# Reshaping a nanobody against a VapC ribonuclease

Our target was a VapC toxin family PIN domain ribonuclease from the Terrabacteria group, possibly one domain of a longer protein.

Target sequence: MGGRGVVRRQFVDSSFYYALAKEEDPNHQIAAAAAAHKDVMFCTSRYVLAETMSLLTKRASKRTALKIANDVILSVETCLLDVTTTDFVDAWHLFAQYPDWDFDLIDAISFALMHREGIERALTFDYHFEQMGFTALPG

Our starting binder was a nanobody of 116 residues: QVQLVESGGGLVQPGGRLRLSCAASGFTRSIGNMQWYRQSPGTERELVAAITSSRGRKDYGDSVKGRFTISRDNAKTTVYLEMNSLKPEDTATYYCSAIRVMEQYWGRGTQVTVSS

A model of the two together, with the target as the first chain:
């Protein structure tokens, strides 16, 4: 309802891209459906790209990794956000501040970047995004 | 502005039960991750239980698994901790906490004392 002309930005995590790239992944169909939404600007970072490439190369193939990278992550329709040196430092402080939570440094970089950009919504299957107070989609 | 208010603490005998409540105000619609922590004098604060807003994932500290249950109301403004089979080791100040967009908020705490 409601917000005509309002485009919400969503940050896309590596777990989402992984599920989207692998047809046999239990979350593939949910990821594919979410990726088809036209009212959303999908944003991500080069750190998520690097993590996605590493995971897919190891667990699927480099060909699969290159396909999702070229068709989706690096497409002109994806908003690639720069991670500044300040973002990285903020991520490190965040990583250290919550020793009881087991999110990794890549997650912390995403959290710092999302915070700076004012992005509250993440496409992810990683519970750490909700753990840090972001809205995890698809829900 | 943002406020978390705990209630329900008190003195109880071993094996007893208590229900803690935490009322949240000053937040908009969604409160991401709400938690209970506890701290005894001379110790570090420890996580007791946590619940997320959208998927409802619940996490518990090892020492309370099977005895404590976290829940929240449909309006997502109040979180509860149901404490059963209480032991003297559960004696502590219990704090409600909330995380929203990387910021962590704390209540003032409520005392739970388990003794004969």
């Amino acid at each position: 309802m409601g917000g005509r002309g309002v485009v919400r930005r969503q940050f896309v995590d590596s777990s989402f891209y992984y599920a989207l790239a692998k047809e046999e992944d239990p979350n593939h169909q949910i990821a594919a459906a979410a990726a088809a939404h036209k009212d959303v600007m999908f944003c991500t970072s080069r750190y998520v790209l690097a993590e996605t490439m590493s995971l897919l190369t190891k667990r699927a193939s480099k060909r699969t990794a290159l396909k999702i990278a070229n068709d989706v992550i690096l497409s002109v329709e994806t908003c690639l956000l720069d991670v500044t040196t300040t973002d990285f430092v903020d991520a490190w402080h965040l990583f250290a501040q919550y020793p009881d939570w087991d999110f990794d440094l890549i997650d912390a970089i995403s959290f710092a970047l999302m915070h700076r950009e004012g992005i509250e919504r993440a496409l992810t299957f990683d519970y750490h995004f909700e753990q840090m107070g972001f809205t995890a989609l698809p829900g | 502005q943002v406020q978390l208010v705990e209630s329900g603490g008190g003195l109880v005998q071993p094996g007893g039960r208590l229900r803690l409540s935490c009322a949240a105000s000053g937040f908009t619609r969604s409160i991401g991750n709400m938690q209970w922590y506890r701290q005894s004098p001379g110790t570090e604060r420890e996580l007791v239980a946590a619940i997320t807003s959208s998927r409802g994932r619940k996490d518990y500290g090892d020492s309370v698994k099977g005895r404590f249950t976290i829940s929240r109301d449909n309006a997502k403004t109040t979180v509860y901790l149901e404490m059963n089979s209480l032991k003297p080791e559960d004696t502590a100040t219990y704090y409600c906490s909330a995380i929203r967009v990387m910021e962590q908020y704390w209540g003032r705490g409520t005392q739970v004392t388990v003794s004969s």

The site spanned helices carrying the target's Leu94, Phe111, His115, Glu130, Gln131 and Met132, and loops carrying Tyr98, Trp101, Glu120 and Phe134. I number each chain sequentially, without an antibody numbering scheme.

Every structure and binding effect here was a computational prediction, not a measurement. Each design added binder mutations to the current lead, the best so far, and was compared with it.

## 1. Two neighbours in CDR3

When p.Val101Gly and p.Met102Leu were introduced, the predicted verdict was weaker binding. The binder's Val101 and Met102 had made backbone hydrogen bonds to the target's Gly133 and Met132, with Met102 also lying against Leu94, Phe111 and Phe134. The variant had no reliable pose. Glycine may have loosened this stretch, though I could not separate the two mutations.

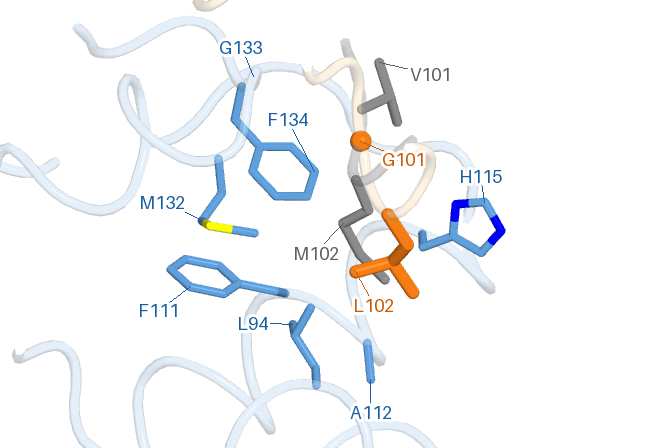
Here are p.Met102Leu and p.Val101Gly near the target's Phe111, Met132 and Gly133, with old side chains gray, new ones orange and target residues blue. Only one of the repeated predictions is pictured each time, with dashes for its possible hydrogen bonds; some don't hold up in repeat predictions, and the text doesn't count them.

## 2. Two positions in CDR2

Predicted affinity for the p.Thr52Arg and p.Arg57Tyr variant went down. Thr52 had hydrogen-bonded to the target's Glu130, and Arg57 had rested against its Tyr127. An arginine near a glutamate sounds attractive, but it needs room and the right geometry. With no dependable placement of the binder, the cause stayed open.

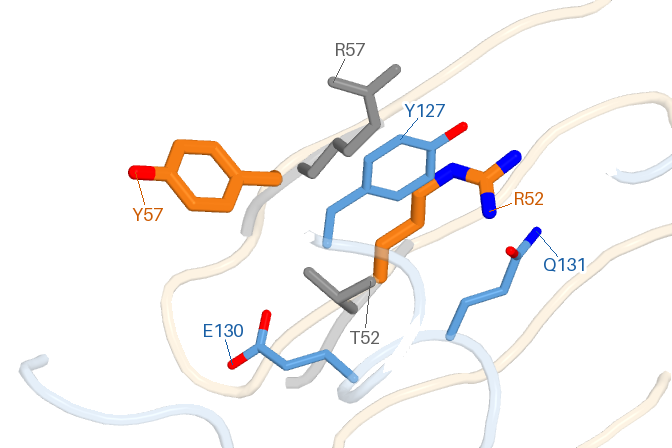
Mutations p.Thr52Arg and p.Arg57Tyr are shown with the target's Tyr127, Glu130 and Gln131.

## 3. Smaller residues in CDR1 and CDR2

With p.Asn33Ser and p.Ser53Gly on the binder, modelled affinity increased. Ser33 kept the asparagine's hydrogen bond to the target's Gln131 backbone, while Gly53 grazed Glu130. The binder's Thr52 gained contact with Gln131 and its Gln104 with Tyr98, although three CDR2 hydrogen bonds disappeared. Smaller residues perhaps let the loops settle more comfortably. This became the current lead.

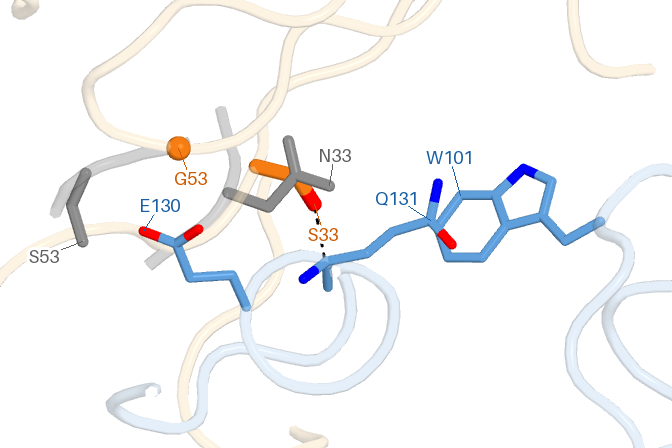
You see p.Asn33Ser and p.Ser53Gly beside the target's Trp101, Glu130 and Gln131.

## 4. An acid and a lysine

For p.Ser33Asp with p.Arg57Lys, predicted binding deteriorated sharply. No trustworthy pose replaced the one in which Ser33 met the target's Gln131 and Arg57 its Tyr127. Aspartate cannot ordinarily donate a side-chain hydrogen bond, and its charge might have clashed with the target's nearby Glu130. The lysine could also have contributed.

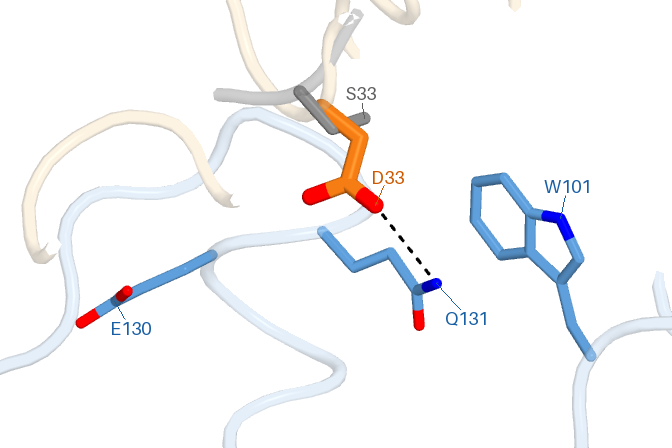
This view places p.Ser33Asp among the target's Trp101, Glu130 and Gln131.

## 5. Across CDR1 and CDR2

Once p.Ile31Pro, p.Ser33Thr and p.Thr52Ile went in, binding was predicted to suffer. Ile31 had made no steady contact, whereas Ser33 and Thr52 had both touched the target's Gln131. Extra bulk at those two positions may have crowded it, but the complex was too uncertain to show that.

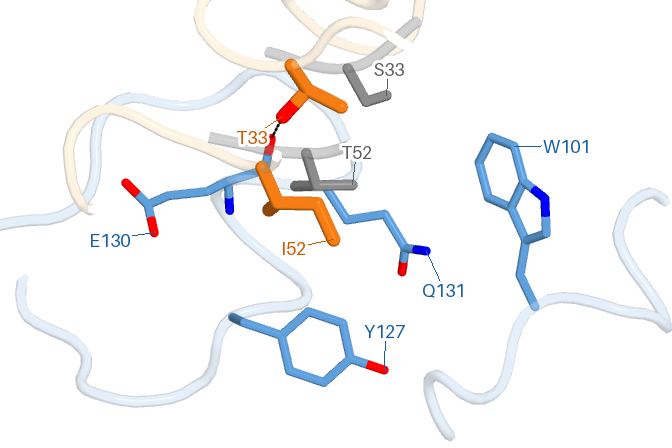
Mutations p.Thr52Ile and p.Ser33Thr appear with the target's Tyr127, Glu130 and Gln131.

## 6. Polar residues in CDR2 and CDR3

Computed affinity fell for p.Arg57Asn with p.Gln104Arg. The binder's Gln104 had hydrogen-bonded to the target's Gln97 and Tyr98, and its Arg57 had leaned on Tyr127. The variant found no convincing pose. Asparagine has less reach than arginine, and arginine cannot accept hydrogen bonds as glutamine does, so either swap might have hurt.

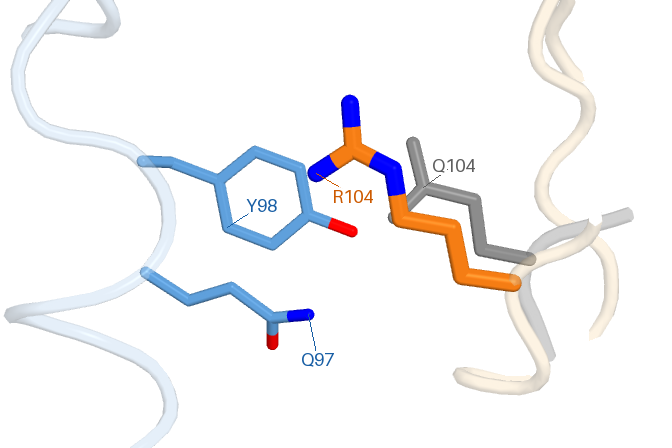
Here p.Gln104Arg is drawn with the target's Gln97 and Tyr98.

## 7. A threonine and a lysine

The variant carrying p.Ser33Thr and p.Ile99Lys had lower predicted affinity than the current lead. Ile99 had nestled against the target's Tyr98, Trp101 and Met132, a greasy patch where a charge could be costly. The new pose was unresolved, however, and Thr33 might equally have disturbed the bond to the target's Gln131.

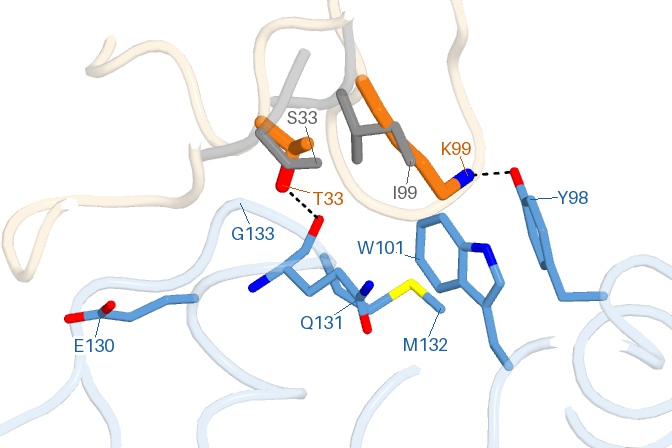
Mutations p.Ile99Lys and p.Ser33Thr are shown near the target's Tyr98, Trp101, Gln131 and Met132.

## 8. Positions 32, 33 and 104

With p.Gly32Leu, p.Ser33Gly and p.Gln104Asn, modelled binding worsened greatly. Leucine added bulk where glycine had skimmed the target's Glu130 and Gly133. Position 33 lost its hydroxyl, and the amide that had reached the target's Gln97 and Tyr98 was shortened. Without a credible pose, I could not apportion the loss.

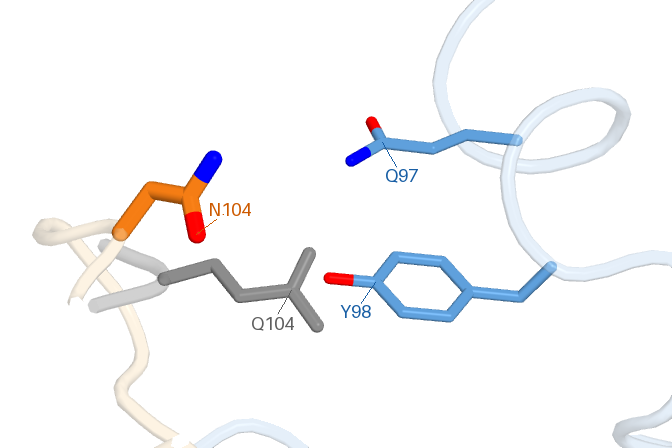
This shows p.Gln104Asn by the target's Gln97 and Tyr98, with the variant laid onto the earlier design's pose.

## 9. An asparagine and a leucine

When p.Gly32Asn and p.Ile99Leu were introduced, the predicted verdict was a large improvement. Yet Asn32 only brushed the target's Glu130, and Leu99 kept contact with Trp101 and Met132 while losing Tyr98. The contacts did not explain the gain; a better loop shape was one possibility. Both mutations entered the current lead.

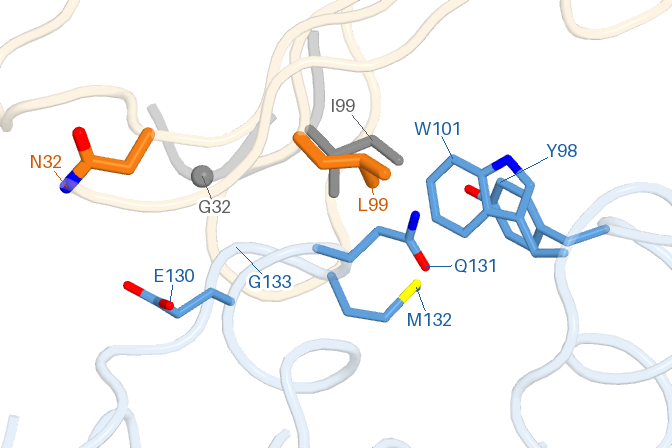
You see p.Ile99Leu and p.Gly32Asn with the target's Tyr98, Trp101, Glu130 and Met132.

## 10. Charged positions in CDR3

Predicted affinity for p.Arg100Lys with p.Glu103Thr stayed about the same. The target's Glu120 lost its salt bridges to both position 100 and the binder's Arg29, and Thr103 gave up a faint contact with the target's His115. I inferred that those bridges contributed little overall. The current lead stood.

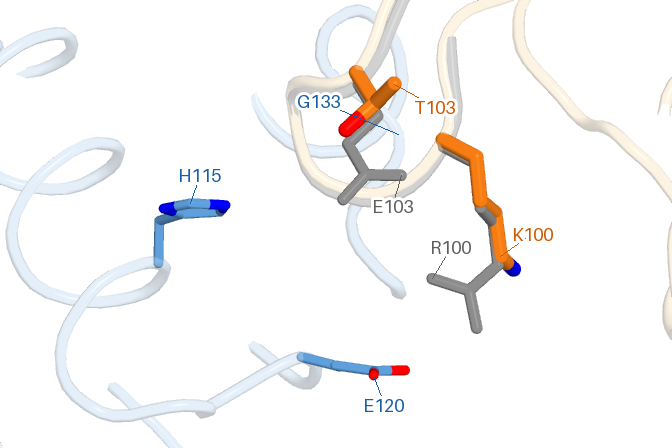
Mutations p.Arg100Lys and p.Glu103Thr appear beside the target's His115, Glu120 and Gly133.

## 11. A proline and an alanine

With p.Ile31Pro and p.Met102Ala on the binder, computed affinity rose. Ala102 shed the methionine's contacts with the target's Leu94, Phe111 and His115, but kept Phe134 and the backbone bond to Met132. The binder's Val101 now reached His115, while Pro31 made no steady contact. Alanine may have eased the fit, or proline stiffened CDR1. Both were carried forward.

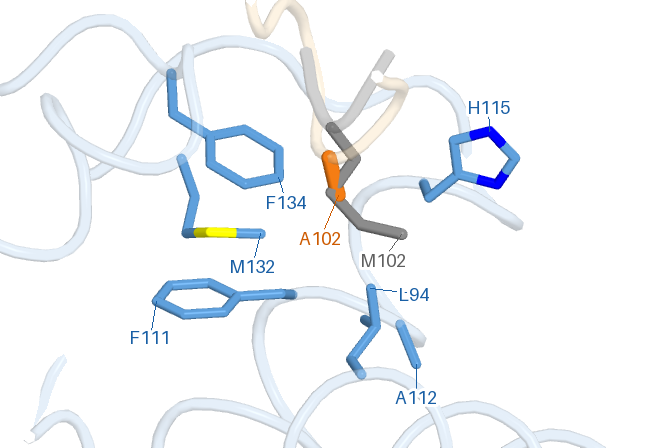
Here p.Met102Ala faces the target's Leu94, Phe111, His115, Met132 and Phe134.

## 12. One more carbon at two positions

For p.Ser33Thr with p.Val101Leu, predicted binding deteriorated markedly. Thr33 bonded to the backbone of the target's Glu130 instead of Gln131. Leu101 kept its backbone bond to the target's Gly133 and added one to His115. Elsewhere, the binder's Leu47 lost the target's Trp101, and Leu99 lost Tyr98, which it had by then regained. This suggested a shift away from the aromatic patch.

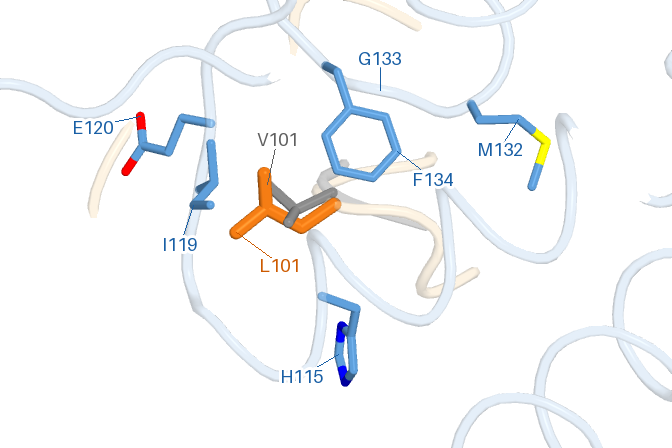
This view shows p.Val101Leu with the target's His115, Glu120, Gly133 and Phe134.

## 13. Positions 101 and 103

When p.Val101Leu came with p.Glu103Thr, the predicted verdict was essentially no change. Leu101 made the same contacts as in the previous design, and Thr103, like the glutamate, just grazed the target's His115. Leucine therefore seemed tolerable, pointing to Thr33 as the likelier cause of the earlier drop. The current lead remained.

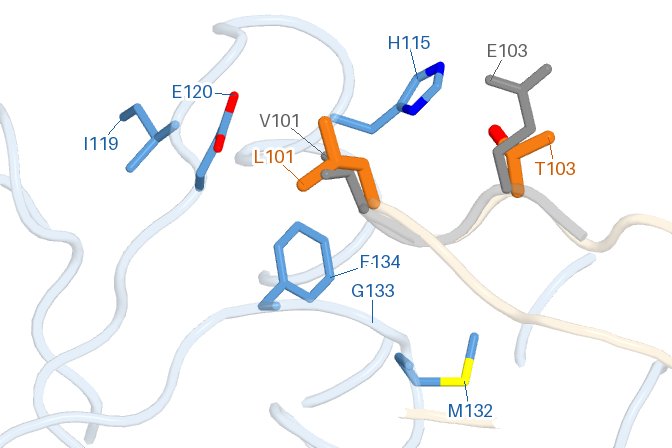
Mutations p.Val101Leu and p.Glu103Thr are drawn near the target's His115, Glu120 and Phe134.

## 14. Two aromatic rings

Modelled affinity for the p.Leu99Phe and p.Arg100Tyr variant went down. Phe99 touched the same target residues as leucine had: Tyr98, Trp101 and Met132. Tyr100 exchanged the salt bridge to the target's Glu120 for glancing contacts. Since losing that bridge had been tolerated before, I suspected an awkward fit of the ring at 99.

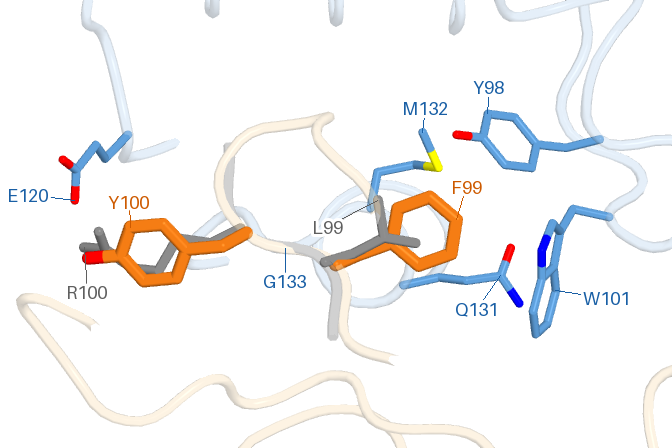
You see p.Leu99Phe and p.Arg100Tyr among the target's Tyr98, Trp101, Glu120 and Met132.

## 15. Positions 33 and 102

With p.Ser33Gly and p.Ala102Ile on the binder, predicted affinity decreased steeply. Ile102 added contacts with the target's Leu94, Phe111 and His115, but Gly33 lost the hydrogen bond to Gln131. Either that bond mattered greatly or the branched isoleucine fitted poorly. Touching more of the target was not enough.

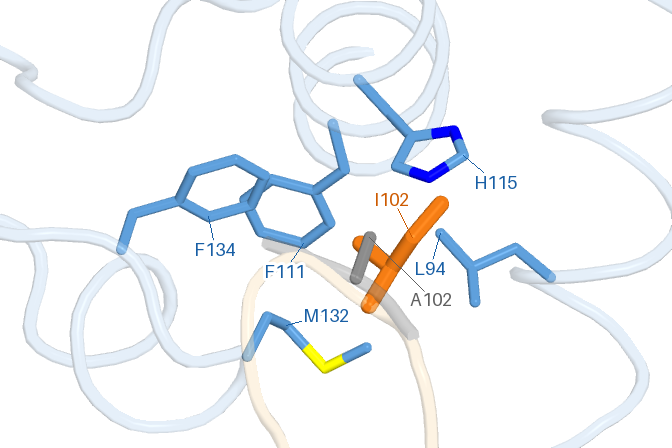
Here p.Ala102Ile is shown with the target's Leu94, Phe111, His115 and Phe134.

## 16. A lysine and a tyrosine

For p.Arg29Lys with p.Leu99Tyr, computed binding became far weaker. Lys29 formed a salt bridge with the target's Glu120, though like the arginine it sat near the positive Arg121. Tyr99 hydrogen-bonded to the target's Tyr98 but lost Trp101. A new polar bond was plausibly poor compensation for that packing, although the tyrosine was not tested alone.

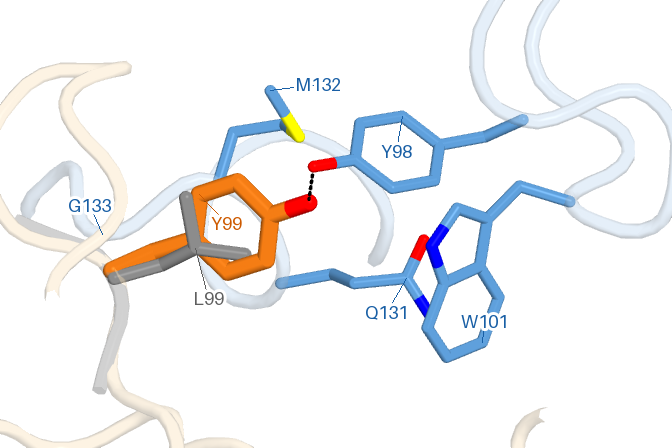
Mutation p.Leu99Tyr appears beside the target's Tyr98, Trp101 and Met132.

## 17. Across CDR2 and CDR3

When p.Thr52Tyr, p.Arg100Tyr and p.Val101Leu were introduced, the predicted verdict was stronger binding. Tyr52 extended the threonine's contacts to the target's Tyr127 and hydrogen-bonded to Gln131. Tyr100 replaced the salt bridge to Glu120 with a hydrogen bond, and Leu101's backbone bonded to His115. The binder's Asp59 also gained a bond to the target's Trp101. Tyr52's broader footprint was an appealing explanation, but was never isolated. All three joined the current lead.

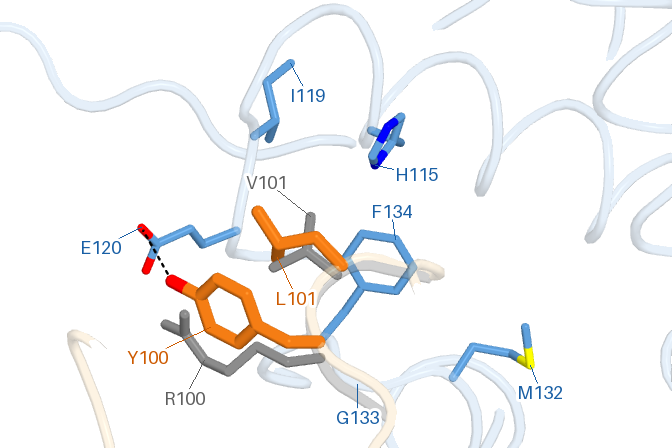
This shows p.Val101Leu and p.Arg100Tyr with the target's His115, Glu120, Gly133 and Phe134.

## 18. Three positions in CDR3

Predicted affinity with p.Leu99Ile, p.Tyr100Glu and p.Glu103Thr stayed roughly level. Ile99 preserved the packing against the target's Tyr98, Trp101 and Met132. Glu100 lost the hydrogen bond to the target's Glu120, while Thr103 gained one to His115. These positions seemed forgiving of such swaps, unless the effects cancelled. The current lead was retained.

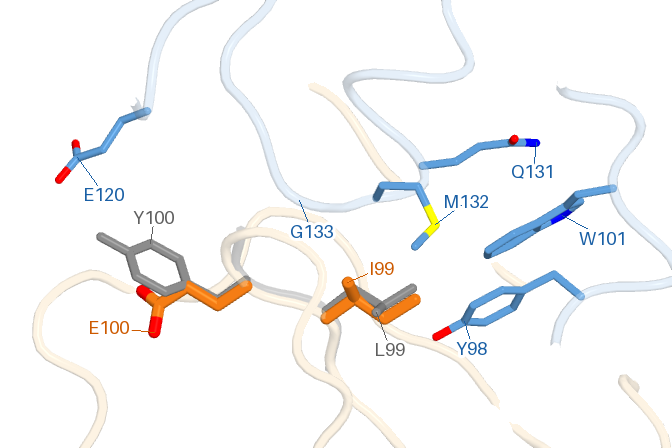
Mutations p.Leu99Ile and p.Tyr100Glu are drawn with the target's Tyr98, Trp101, Glu120 and Met132.

## What the predictions favored

Design 17 was the best overall, with a confidently modelled interface and far stronger predicted binding than the start. It carried p.Ile31Pro, p.Gly32Asn, p.Asn33Ser, p.Thr52Tyr, p.Ser53Gly, p.Ile99Leu, p.Arg100Tyr, p.Val101Leu and p.Met102Ala.

Final sequence: QVQLVESGGGLVQPGGRLRLSCAASGFTRSPNSMQWYRQSPGTERELVAAIYGSRGRKDYGDSVKGRFTISRDNAKTTVYLEMNSLKPEDTATYYCSALYLAEQYWGRGTQVTVSS

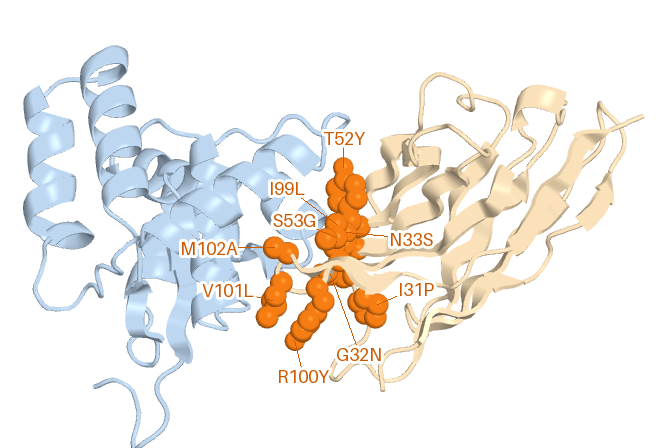
The whole final complex shows the target in pale blue, the binder in pale orange, and side chains that differ from the start as orange spheres.

So what did this target want? Mutations always came in groups, so these lessons are inferences. The predictions favored a CDR3 whose backbone at 101 and 102 paired with the target's Gly133 and Met132, with valine or leucine at 101, and alanine sufficient at 102. They favored leucine or isoleucine at binder position 99, against the target's Tyr98, Trp101 and Met132.

Around the target's Tyr127, Glu130 and Gln131, they favored a small hydrogen-bonding serine at binder position 33, tyrosine at 52 and the original arginine at 57. Glutamine at 104 suited the target's Tyr98. Positions 100 and 103 were more permissive, and salt bridges to the target's Glu120 appeared optional.

The predictions argued against glycine, threonine or aspartate at binder position 33, lysine or an aromatic ring at 99, and glycine at 101. Above all, they favored keeping the backbone pairing and the fit against the aromatic patch over simply adding contacts.